Student: The target is the endoribonuclease MazF3: MRPVHIAALDTPRPVLVLTRELVRPHLGSVTVAPITSTIRGLSTEVRVNRRNGLSGDSVVSCDNITTVPVAALGEQVGILLDHQESQLAEAIAMAFDLT

The starting design is a 71-residue minibinder: SLAERAEEGIEELERVLGKKLSDADRADARYNYMAHGGDGIIRFLGRRATKTDDPKERKLIQALIEKLLAQ

Backbone model:
Amino acid sequence: MRPVHIAALDTPRPVLVLTRELVRPHLGSVTVAPITSTIRGLSTEVRVNRRNGLSGDSVVSCDNITTVPVAALGEQVGILLDHQESQLAEAIAMAFDLT
Amino acid sequence: SLAERAEEGIEELERVLGKKLSDADRADARYNYMAHGGDGIIRFLGRRATKTDDPKERKLIQALIEKLLAQ
């Protein structure tokens, strides 16, 4: 299960937590991908929307994956749904040339 | 009203899950409904899915999220 949080980055913005669920409670930092309403149509983007807790149509940007302190995670607003997991896997593979 | 719709939504979730929510979880669901309207239940369901260790509950919650907002 991957939560969507508001994170205190350079500005408050939604992020998708990428760090795997089982280790997440034991870490002081977490790896995330930012979520933006600026949709570029890239293969490294995953479409997300109100069902994921966002205000409108947005994308997870796998080109901007970063690690942040757990203290930077604010309120959870949603989750990534199971049917979106394969899209995430493809987007990450493309972002890091793992294809 | 929003309060009545919040209670109806909570009751429907309890029926789908086959169990009662704790008083704390009911209060959180109601707060999210009052603060965010229909989107408040999406927030609550996502948080519940993260809290529960029951894979069956996680699947039921995701199915419910998919149905919400469909019109």
């Amino acid at each position: 299960m991957r939560p969507v949080h508001i994170a205190a980055l350079d500005t408050p913005r939604p992020v998708l937590v990428l760090t795997r669920e089982l280790v997440r409670p034991h870490l002081g930092s977490v790896t995330v991908a930012p979520i933006t309403s600026t949709i570029r149509g890239l293969s490294t983007e995953v479409r997300v929307n109100r069902r994921n807790g966002l205000s409108g149509d947005s994308v997870v940007s796998c080109d901007n994956i970063t690690t942040v302190p757990v203290a930077a995670l604010g309120e959870q607003v949603g989750i990534l749904l199971d049917h979106q997991e394969s899209q995430l896997a493809e987007a990450i593979a493309m972002a890091f040339d793992l294809t | 009203s929003l309060a009545e719709r919040a209670e109806e939504g909570i009751e429907e979730l309890e029926r789908v899950l086959g169990k009662k929510l704790s008083d704390a979880d009911r209060a959180d669901a109601r707060y999210n409904y009052m603060a965010h309207g229909g989107d408040g239940i999406i927030r609550f369901l996502g948080r519940r899915a993260t809290k529960t260790d029951d894979p069956k509950e996680r699947k039921l919650i995701q199915a419910l999220i998919e149905k919400l907002l469909a019109q």

Where do they meet?

Tutor: Binder helices 3 and 4 lie against the target's R50 and R51 loop, its stretch from E75 to H83, and its M1 and E21. All structures and outcomes here are computed, with no experiment to confirm them.

Student: Binder R58 touches target M1 and forms a salt bridge with E21. What does R58->W do?

Tutor: It is expected to reduce affinity sharply. No reliable binding pose emerges, perhaps because the bulky, neutral ring cannot replace the charge pair.

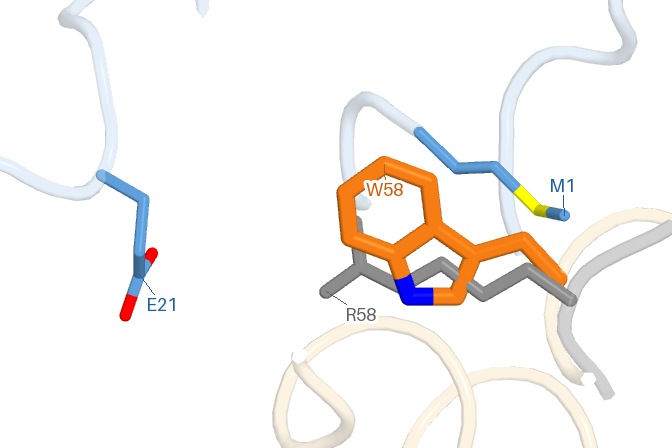
R58->W beside target M1 and E21, with the old side chain gray, the new one orange and target residues blue. Only one of the repeated predictions is pictured each time, with dashes for its possible hydrogen bonds; a bond that most other predictions lack is treated as absent in the text.

Student: And L69->A, where leucine rests against target R50 and R51?

Tutor: This variant is predicted to bind much more tightly and becomes the working design. Alanine still touches R51, and both it and binder L68 gain backbone hydrogen bonds to target R50. A smaller side chain probably lets that arginine reach the helix end.

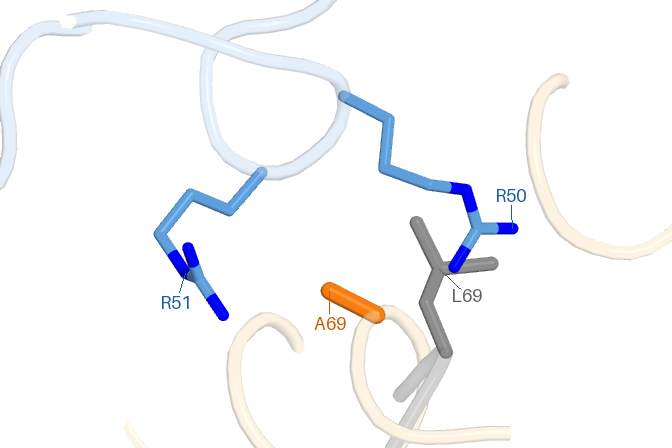
L69->A beside target R50 and R51.

Student: Binder E66 pairs with target R51, touches L81 and hydrogen-bonds to H83. What about E66->Q?

Tutor: It is predicted to be very damaging, leaving no dependable pose. Glutamine is similar in size, so the negative charge seems to matter.

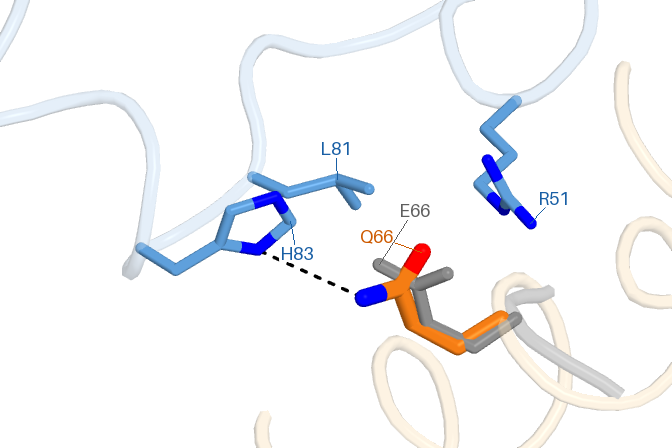
E66->Q beside target R51, L81 and H83.

Student: What of A49->L, where alanine only grazes target M1 and I79?

Tutor: Binding is predicted to be much weaker. Leucine contacts both, but binder R58 loses its bridge to target E21, and binder I65 leaves I79. The added bulk may displace its neighbours.

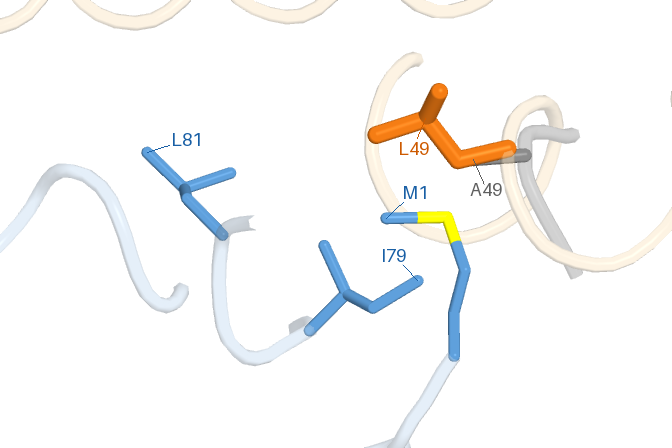
A49->L beside target M1, I79 and L81.

Student: The backbone of binder G46 hydrogen-bonds to target Q76. How does G46->W fare?

Tutor: It is expected to reduce affinity greatly. The binder has no convincing placement, probably because the ring cannot fit against the target strand.

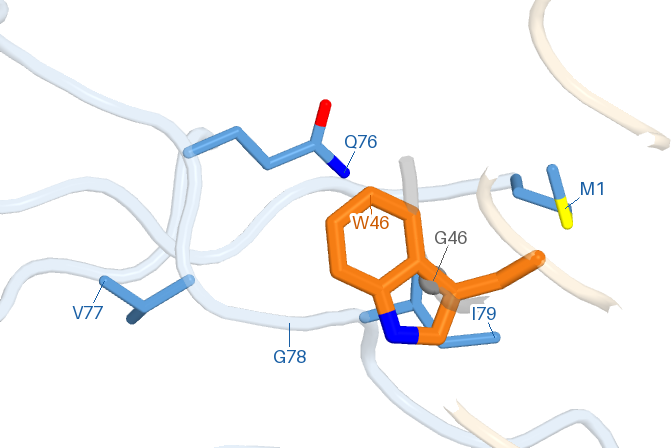
G46->W beside target M1 and Q76 to I79.

Student: And G38->T, where glycine just brushes target R50?

Tutor: That is expected to enhance affinity, and it joins the working design. Threonine adds a hydrogen bond to R50, which may steady the arginine.

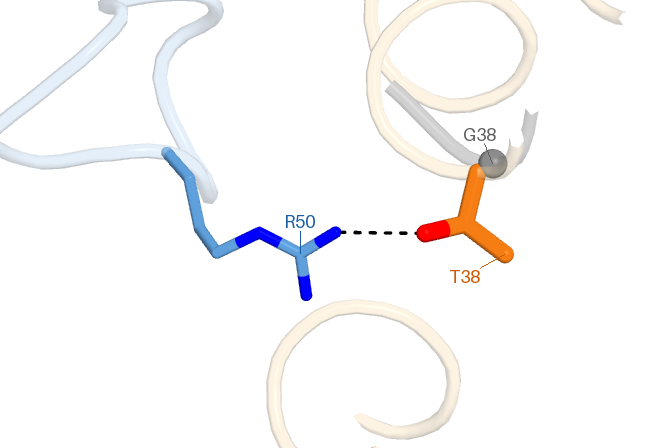
G38->T beside target R50.

Student: What about Y31->N, at a helix 2 position with no lasting target contact?

Tutor: It is predicted to be tolerated, without gain, and is not kept. Asparagine does not engage the target either.

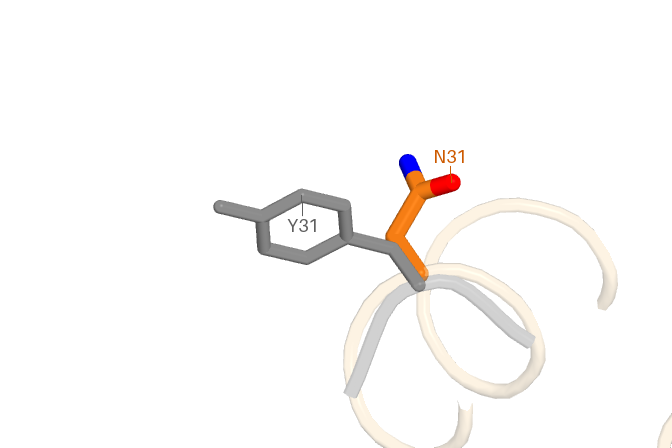
Y31->N, with no target residue nearby.

Student: Its neighbour also sits off the interface. What does N32->L do?

Tutor: Predicted affinity is about level, so N32 stays. Leucine finds no partner, and binder R43 loses its contacts with target G53 at no evident cost.

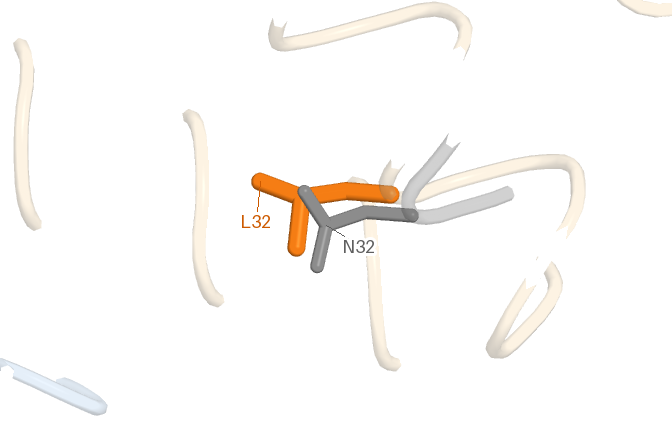
N32->L, with no target residue nearby.

Student: How about L2->K/L13->V/Y31->N, in helices 1 and 2, all away from the target?

Tutor: The combination is predicted to be advantageous, and all three enter the working design. None makes a stable target contact, and binder T38 and L68 lose their hydrogen bonds to target R50, so the contacts do not explain the gain. No single edit can take the credit.

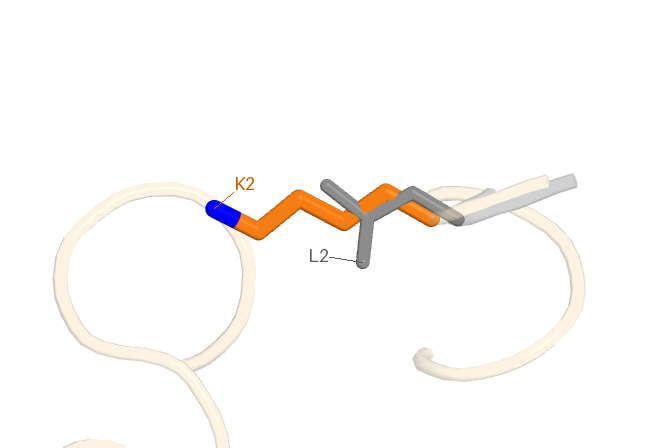
L2->K, with no target residue nearby.

Student: Binder I42 lies against target R50 and R51, while binder Q71 skims R50. Binder Q62 touches target M1 and L81 and hydrogen-bonds to D82. What of I42->V/Q62->I/Q71->K?

Tutor: This variant is predicted to bind far more weakly. V42 retains only R51, I62 retains only L81, and K71 still skims R50. The binder's G46 bond to target Q76 and R58 bridge to target E21 also go. Losing the D82 bonds plausibly contributes, though the edits are not separated.

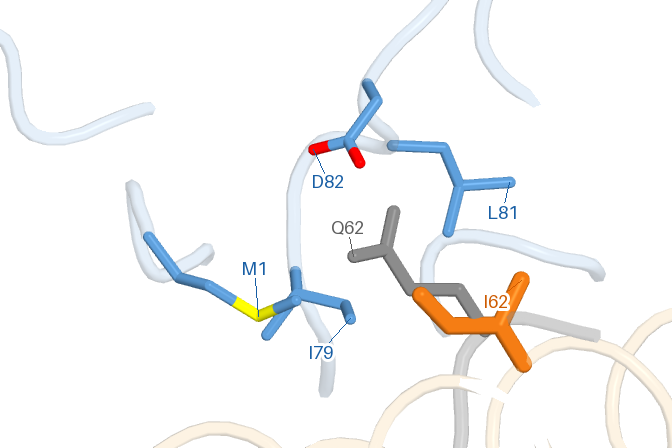
Q62->I beside target M1, I79, L81 and D82.

Student: And I42->Q/E66->V/L68->Q? The first two positions both contact target R51, and the third hardly reaches R50.

Tutor: Together they are predicted to be severely damaging, with no trustworthy pose. Removing E66's charge again is a likely cause, but the other edits may share the blame.

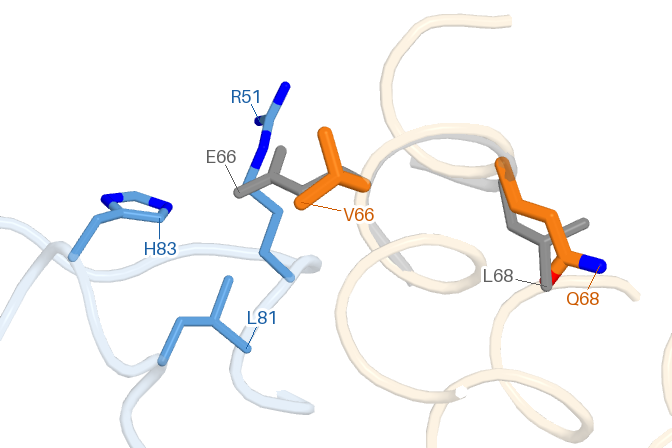
E66->V/L68->Q laid onto the earlier design's pose, beside target R51, L81 and H83.

Student: What about G46->M, at the glycine bonded to target Q76?

Tutor: It is expected to reduce affinity steeply, and the pose becomes uncertain. Methionine is flexible, but apparently still too large for this gap.

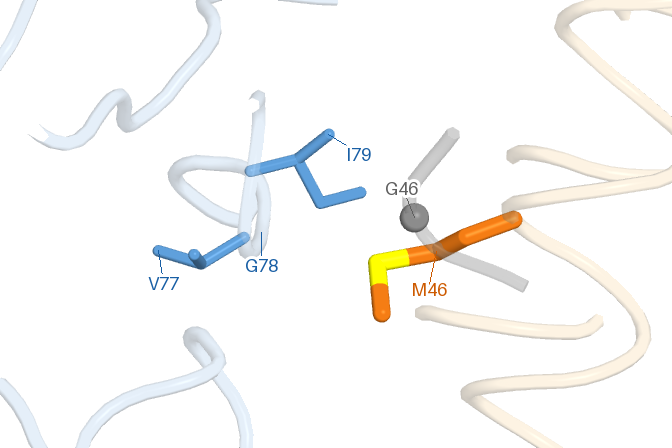
G46->M beside target V77, G78 and I79.

Student: What does Q62->R do, given glutamine's hydrogen bonds to the side chain and backbone of target D82?

Tutor: The variant is predicted to bind more weakly. Arginine keeps the packing and forms a salt bridge with D82, but the backbone bond disappears, as does binder E66's packing against target R51. Charge pairing seems not to make up for glutamine's fit.

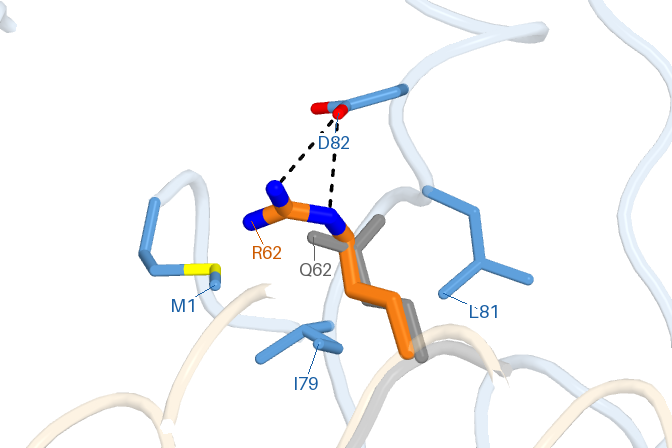
Q62->R beside target M1, I79, L81 and D82.

Student: Binder D39 forms a salt bridge with target R50. And D39->F?

Tutor: It is predicted to be tolerated, with little change, so D39 remains. The ring lies across target R50, G53, L54 and S55, while binder I42 and A69 lose their hold on R50. The gains and losses may cancel.

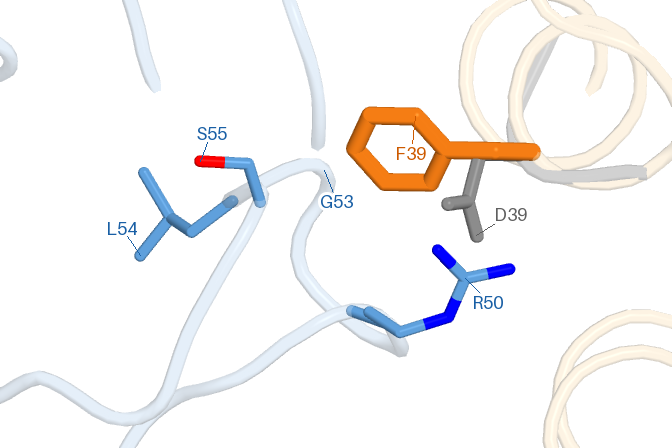
D39->F beside target R50, G53, L54 and S55.

Student: How does G46->S fare, again at the backbone link to target Q76?

Tutor: Expected affinity is about the same, and glycine stays. Serine preserves the bond and touches target G78 and I79. Elsewhere, binder R43 gains a bridge to target E75, while binder I42 loses its packing. There seems to be room for a small side chain.

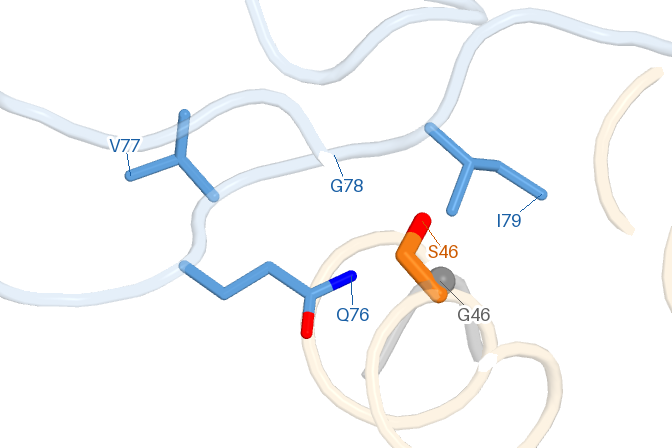
G46->S beside target Q76 to I79.

Student: What of T38->S/I42->N/I65->L? T38 now only grazes target R50, I42 meets R50 and R51, and I65 sits against R51 and L81.

Tutor: This set is predicted to bind much more weakly. S38 stays marginal, N42 trades packing for a hydrogen bond to R50's backbone, and L65 touches target I79 and L81. Binder A69 also loses its bond to R50. Poorer packing around the target arginines may be responsible, though no edit is isolated.

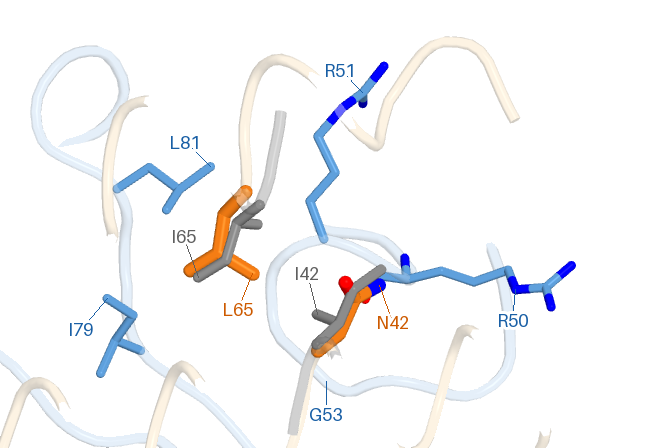
I42->N/I65->L beside target R50, R51, G53, I79 and L81.

Student: Which design comes out best overall?

Tutor: The working design with L2->K/L13->V/Y31->N/G38->T/L69->A, which has a confidently modelled interface and is predicted to bind far more tightly than the start: SKAERAEEGIEEVERVLGKKLSDADRADARNNYMAHGTDGIIRFLGRRATKTDDPKERKLIQALIEKLAAQ

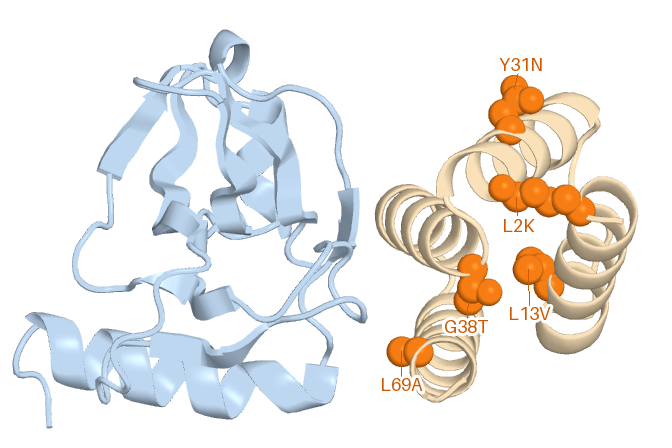
The final complex, with the target pale blue, the binder pale orange and side chains that differ from the start as orange spheres.

Student: So what does this target want from a binder?

Tutor: On binder helix 4, the predictions favor arginine at 58 for target E21, glutamine at 62 for D82, glutamate at 66 for R51 and H83, and a small alanine at 69 beside R50. On helix 3, they favor glycine or serine at 46 and alanine at 49. Binder I42 and I65 supply nonpolar packing against target R51, though the case for them rests on combined edits. Binder R47 and T50 hold the target's E75 and Q76 loop but are never varied, and position 39 accepts either aspartate or phenylalanine. The predictions argue against bulk at 46 or 49, removing the charge at 58 or 66, and giving up glutamine's hydrogen bonds at 62.